The target was a bacterial core-binding (CB) domain-containing protein.

Target sequence: MNLKPLLTSEQQQLFKSIRELQNLLNNGTLTSSGAVQLKEMTQKQKEKLVSEIYFKNKRRKEFYTCKDGRIKSYNPQFIANTREELIDKLYEYYFNNTLEDVYKQWVKHRSKTKIVSGKTIEEDIGIWNRFLAKSEVSQMQIAEIKPKHLMKLFQTWTGNGLITRKDFNNRKSVLNGIFRFAVLNEVIAYNPITSIPCNDLKYKLPSAKKKSVYD

Starting minibinder sequence: MSKEEKEDKKLQKKIAKKLEKLMKKVKKLIAKGKLLDAINETLDFLDEYSKEMDDSNWDKKFGVGIILFEAAQ

Predicted complex (target, then binder):
């Protein structure tokens, strides 16, 4: 399966620095030949980086040209009027490594390596689908997820009073597995869960499901 | 020459010296394969001086010295 490639922290910084340089040069009214040359060379470097990622595992080393003259990519599929526009779409696609993108790579890795049972993987997928997939953090860039975002998520789990400590720990374990995978692959430098004082939240949760008070 | 013209010439000479140092540093970084560092040094310089640079500094010093991106091709 052709999953979205994850950028390392160094690649993310390179993408960020190129974007900042382009913004500086494009927002000004600089018309000198030196500034124009720098704008052009910056775009060429952007194209080189994107092309290296896109074509790495492709047999065909050129974008497709549609009958109407538009330029097309596959996996991911984009269509654009110019090569520059297509490169810009691919650039934004790759520069957006979300928590969900990392989750998918994490599940694929565990399935391929079989370091855990298929039952464990199925249980973790179920937890993701029920409690994480629709959360605000699932679509955030993983490098931008801070402890405050995770604390807000955890509070949505504990707010109805029906969750046990085991239920909380199972959900946190999935999230922690995703972040640890991101650290191991150098996508982020620090796991944001490690700074959250979860004991305060869990202390108020029951150890097991409540039984009828009439017994 | 007006006071403003003398002050601008002094500023442009100062910028030209800093630009020369930047270009030497960028060349060394590119030779070592440190593209990210070279881009960041260029960005830091432009954040400080791009609004103040005259066309001479842009065309003579910076345009000739855009070796960073030519070498990276």

All structures and effects on binding were computed predictions, not measurements.

Step 1 mutated binder glycine 65 to isoleucine in helix 3, where the glycine had no steady target contact. This was expected to hurt binding badly. No reliable pose emerged, and lost contacts could not explain why; perhaps this particular helix arrangement lacked room for a branched side chain.

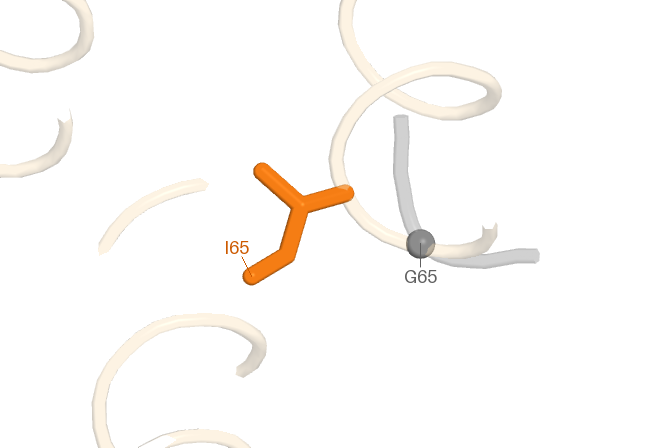
Glycine 65 to isoleucine on the baseline pose, old in gray and new in orange, with no target residue (otherwise blue) near enough to draw. Here and below, any dashes link polar atoms that lie close in one sampled model; a bond that most other predictions lack is treated as absent in the text.

Step 2 changed leucine 43 to isoleucine in helix 2 and phenylalanine 69 to aspartate in helix 3. Leu43 had rested against target Glu20 and Leu21, and Phe69 against target Met41. The pair was expected to hurt. The binder's placement became uncertain, plausibly because a carboxylate suits methionine poorly, though altered branching at 43 may also have mattered.

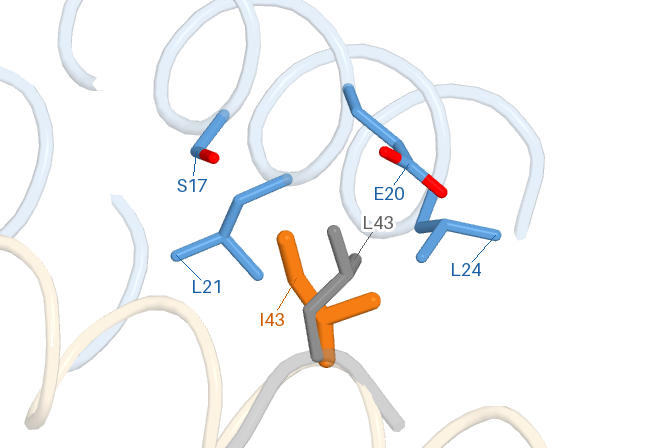
Leucine 43 to isoleucine, with target Glu20, Leu21 and Leu24.

Step 3 combined aspartate 55 to asparagine in helix 3 with glutamine 73 to valine at the binder's tail. The originals only grazed target Ser32 and Lys48, respectively. Together they were expected to hurt severely. The complex was no longer convincingly modelled, which such faint contacts did not explain.

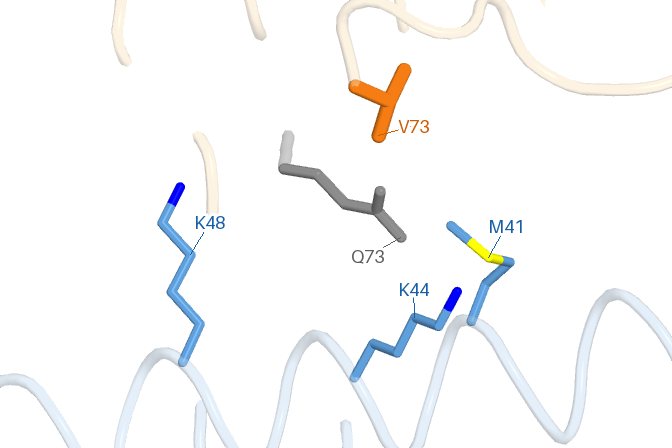
Glutamine 73 to valine on the baseline pose, near target Lys44 and Lys48.

In step 4, asparagine 40 to threonine in helix 2 accompanied glutamine 73 to glutamate. Asn40 had hydrogen-bonded to target Ser17, while Gln73 brushed target Lys48. These mutations were expected to hurt, and left the pose unresolved. The shorter threonine may have been unable to reach the serine.

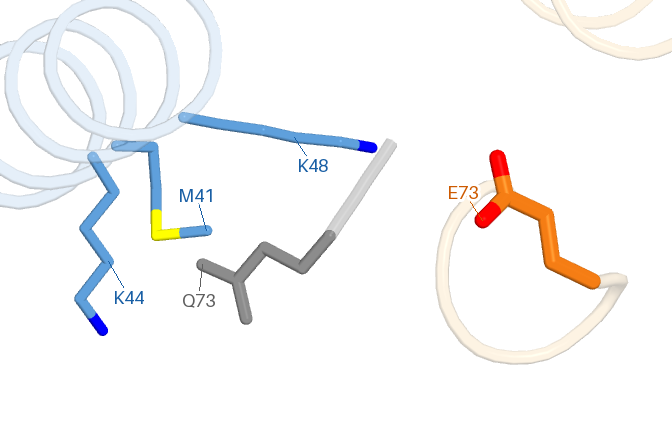
Glutamine 73 to glutamate on the baseline pose, near target Lys44 and Lys48.

Step 5 changed asparagine 40 to lysine, phenylalanine 69 to valine and glutamine 73 to isoleucine. Their target partners had been Ser17, Met41 and, marginally, Lys48. Predicted binding was hurt greatly. No dependable placement remained, possibly because a hydrogen bond and aromatic packing were disturbed together.

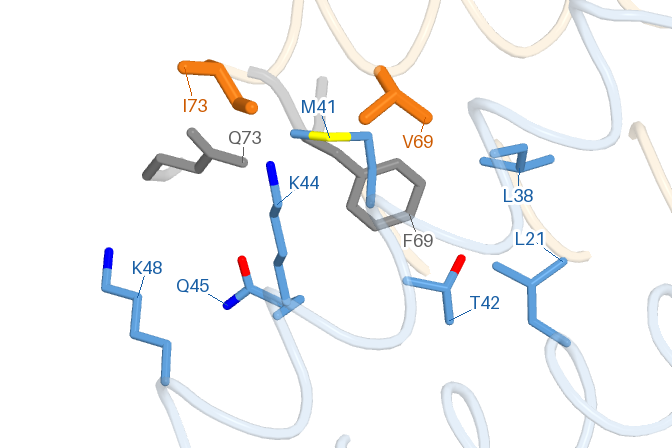
Phenylalanine 69 to valine and glutamine 73 to isoleucine on the baseline pose, with target Met41, Gln45 and Lys48.

Step 6 mutated serine 50 to glycine in helix 2, where the serine skimmed target Leu24. The change was expected to hurt considerably, and gave no clear pose. So slight a contact offered little explanation; glycine's flexibility may have altered how the helix sat in this sequence.

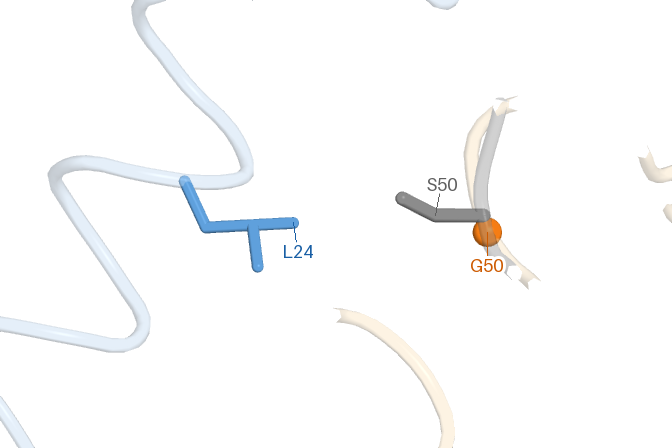
Serine 50 to glycine on the baseline pose, beside target Leu24.

Step 7 altered helix 2: leucine 36 to lysine, leucine 46 to alanine and aspartate 47 to glutamate. Leu36 had leaned on target Gln13 and Leu14; Leu46 met target Leu24, which Asp47 scarcely reached. The set was expected to hurt badly. Docking became uncertain, perhaps from placing charge beside one target leucine while withdrawing nonpolar surface from another.

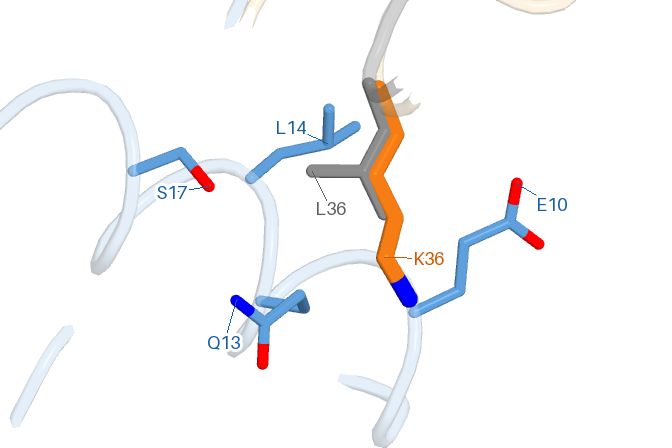
Leucine 36 to lysine, with target Glu10, Gln13, Leu14 and Ser17.

Step 8 changed leucine 36 to glutamate, aspartate 59 to asparagine and phenylalanine 69 to glutamate. Leu36 had covered target Gln13 and Leu14, and Phe69 target Met41. Asp59, in helix 3, had hydrogen-bonded to target Ser33 and the backbone of Ser33 and Gly34. Expected binding was severely hurt, with no trustworthy pose. Charges beside nonpolar residues and a weaker acceptor for backbone amides were both plausible causes.

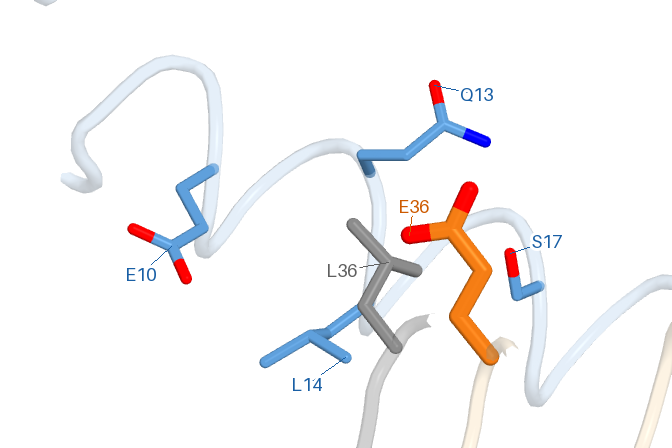
Leucine 36 to glutamate, with target Glu10, Gln13, Leu14 and Ser17.

Step 9 mutated leucine 35 to tyrosine, at a helix 2 position touching target Gln45. This alone was expected to hurt greatly. The binder could not be placed reliably, suggesting that the long aromatic side chain fitted poorly there.

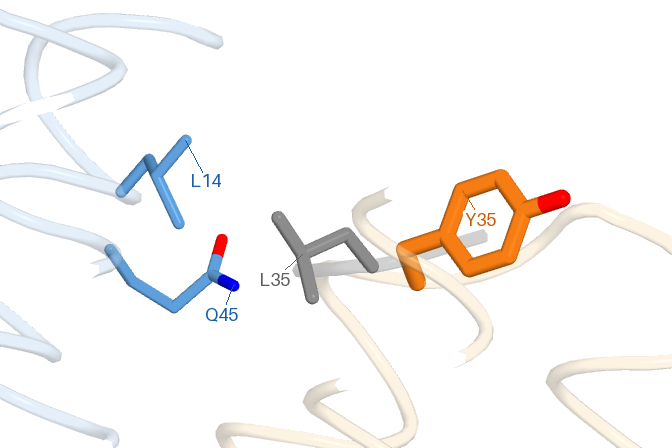
Leucine 35 to tyrosine, with target Leu14 and Gln45.

Step 10, still on the starting sequence, paired leucine 36 to serine with aspartate 47 to glutamine. Leu36 had contacted target Gln13 and Leu14, and Asp47 had just reached target Leu24. The pair was expected to help and became the baseline. Ser36 kept the Leu14 contact and hydrogen-bonded to target Ser17, Gln47 settled against Leu24, and binder Ile39 gained target Leu21. A small hydroxyl probably suited the serine, and a longer neutral side chain the leucine, but neither mutation was tested alone.

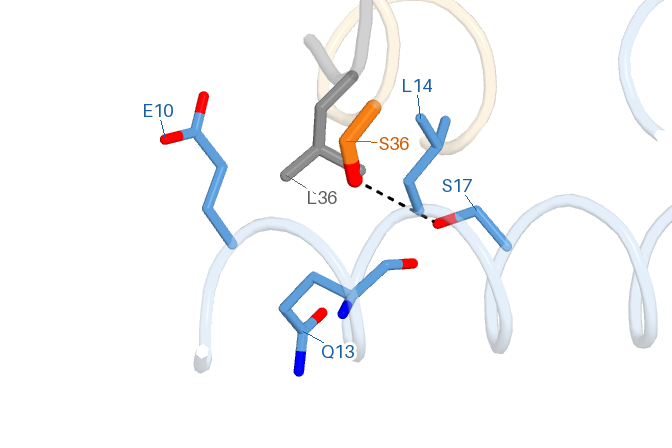
Leucine 36 to serine, with target Gln13, Leu14 and Ser17.

Step 11 applied glycine 65 to isoleucine to this baseline, where the glycine lightly touched target Leu38 and Met41. It was expected to hurt badly. No credible pose resulted, possibly from crowding in this arrangement of the helices.

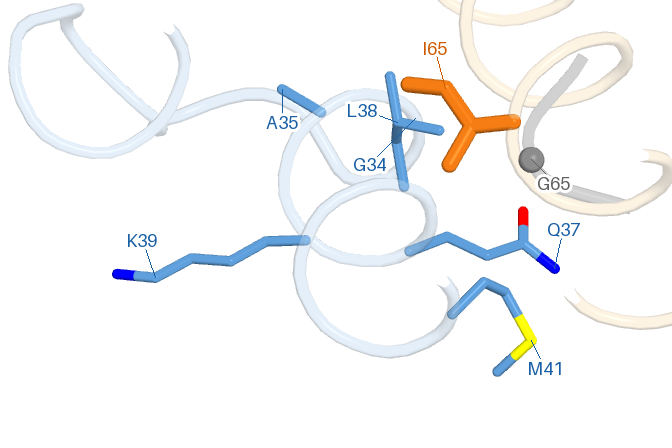
Glycine 65 to isoleucine on the baseline pose, with target Gly34, Leu38 and Met41.

Step 12 changed tryptophan 58 to serine, aspartate 59 to tyrosine and alanine 72 to tryptophan, all in helix 3. Trp58 had lain against target Ser32 and Ala35, and Asp59 had hydrogen-bonded to target Ser33 and Gly34. Ala72 had touched target Gln45, its backbone bonding to target Lys48. The combination was expected to hurt severely. The pose became doubtful, perhaps because one end of the helix lost its anchors while the other gained bulk.

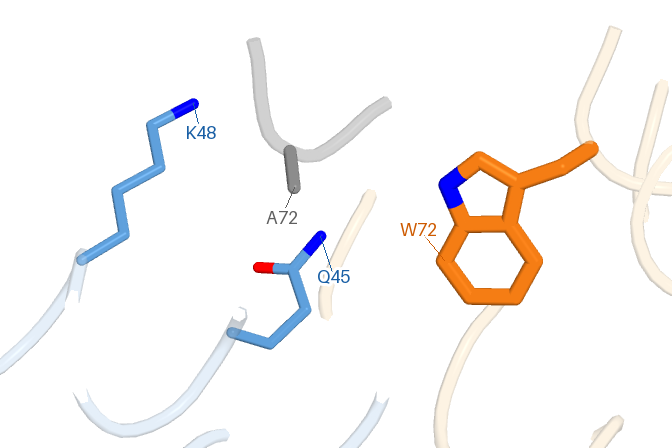
Alanine 72 to tryptophan on the baseline pose, with target Gln45 and Lys48.

Step 13 mutated phenylalanine 62 to leucine in helix 3, where the phenylalanine had grazed target Gly34. Expected to help, the mutation was carried forward. Leu62 nestled against target Gln37 and Met41, and binder Ile39 gained target Ile18, although binder Leu68 lost a backbone hydrogen bond to target Gln45. The smaller, more flexible side chain apparently fitted better in this background.

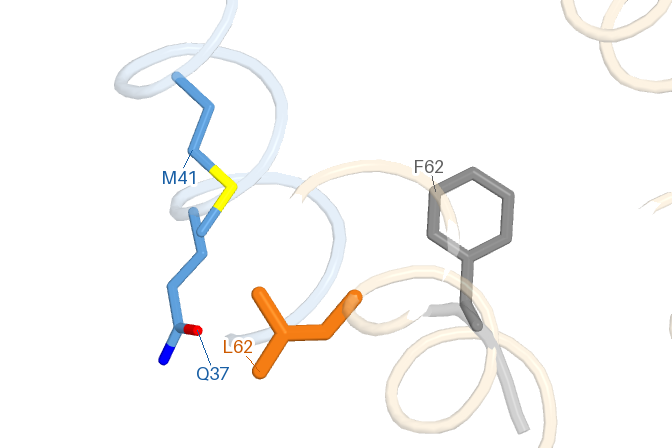
Phenylalanine 62 to leucine, the old binder overlaid on the new pose, with target Gln37 and Met41.

Step 14 combined asparagine 40 to glutamate, leucine 43 to tryptophan and, in helix 3, isoleucine 66 to valine. Asn40 had bonded to target Ser17, Leu43 had spanned target Glu20, Leu21 and Leu24, and Ile66 had met target Met41. Modelled binding was hurt greatly, and no firm placement survived. Crowding at 43, repulsion between binder Glu40 and target Glu20, or thinner packing at 66 could each have contributed.

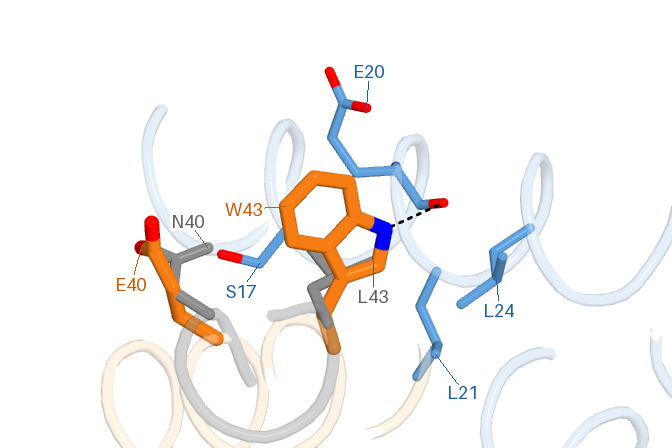
Leucine 43 to tryptophan and asparagine 40 to glutamate, with target Ser17, Glu20, Leu21 and Leu24.

Step 15 changed serine 50 to glycine, leucine 62 to phenylalanine and glycine 65 to isoleucine. Ser50 had brushed target Leu24 and Leu30, Leu62 had pressed on target Gln37 and Met41, and Gly65 had skimmed target Leu38 and Met41. The trio was expected to help and became the baseline.

Gly50 faintly touched target Leu30, Phe62 now met target Leu38, and Ile65 had no steady target partner. Binder Lys51 gained target Thr29 and binder Ile66 gained target Gln37 and Leu38, while binder Phe69 lost target Lys44. This sequence differed from the step 11 variant only by Gly50, so two mutations predicted to be harmful separately were compatible together. Possibly the glycine let the helices repack around Ile65, though the contacts did not establish this.

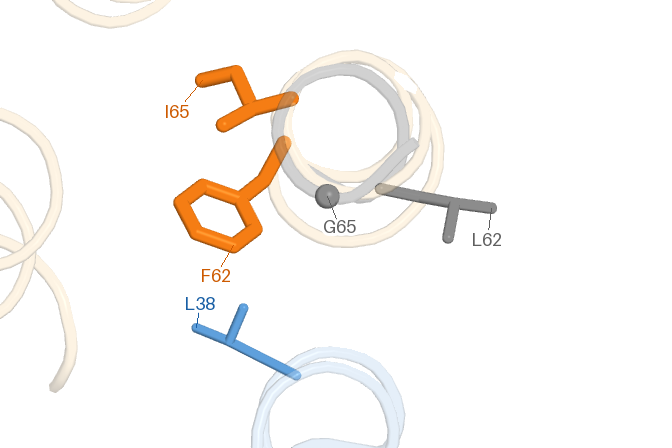
Leucine 62 to phenylalanine and glycine 65 to isoleucine, the old binder overlaid on the new pose, with target Leu38.

Step 16 mutated glutamine 73 to histidine; the glutamine by then rested on target Gln45. This was expected neither to help nor to hurt, so the baseline stayed. His73 kept that contact and added packing and a backbone hydrogen bond with target Lys48. Extra contacts at a presumably mobile chain end may have been worth little.

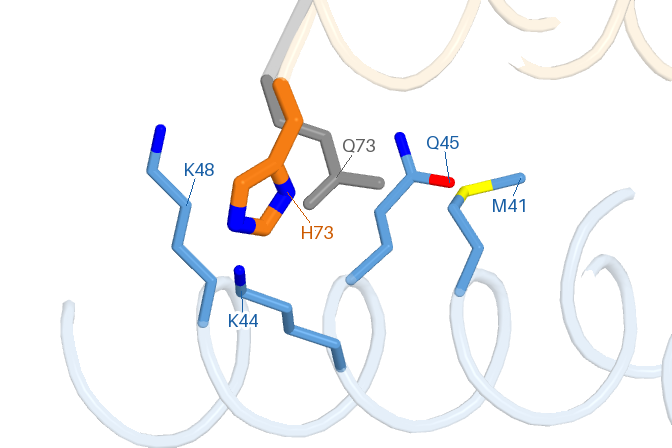
Glutamine 73 to histidine, with target Gln45 and Lys48.

Step 17 changed isoleucine 39 to leucine and leucine 46 to alanine in helix 2. Ile39 had sat against target Ser17 and Leu21, while Leu46 lightly bordered target Leu21, Leu24, Leu30 and Leu38. The pair was expected to hurt badly. No reliable complex was predicted; alanine may have left a cavity among the leucines, or the reshaped side chain at 39 may have fitted poorly.

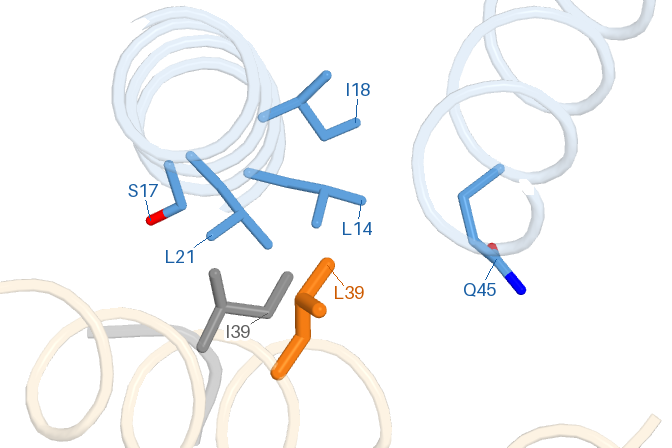
Isoleucine 39 to leucine, with target Ser17, Ile18 and Leu21.

The best design came from step 15 and was predicted to bind far better than the start, with a confidently modelled interface. It carried leucine 36 to serine, aspartate 47 to glutamine, serine 50 to glycine and glycine 65 to isoleucine.

Final sequence: MSKEEKEDKKLQKKIAKKLEKLMKKVKKLIAKGKLSDAINETLDFLQEYGKEMDDSNWDKKFGVIIILFEAAQ

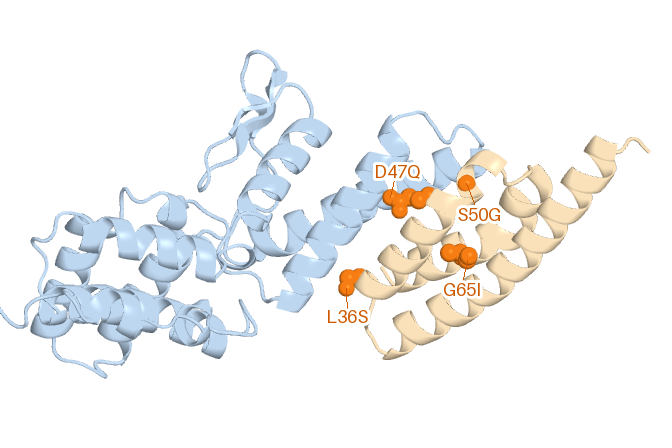
The final complex, target pale blue and binder pale orange, with side chains differing from the start as orange spheres.

Overall, the predictions favored a nonpolar binder face with polar edges. On helix 2, Leu35, Ile39 and Leu43 covered target Leu14, Leu21 and Leu24, joined by neutral Gln47, while Asn40 and the backbone of small Ser36 hydrogen-bonded to target Ser17. On helix 3, aromatic Trp58 lay across target Leu30, Ser32, Gly34 and Ala35, and hydrophobic Phe62, Ile66 and Phe69 covered target Leu38 and Met41.

The predictions disfavored tyrosine at binder position 35, and Gly50 or Ile65 without the other. Less certainly, since these came in combinations, they argued against charge at 36, 40 or 69, bulk at 43 or 72, shrinking 46 or 58, and replacing Asp59.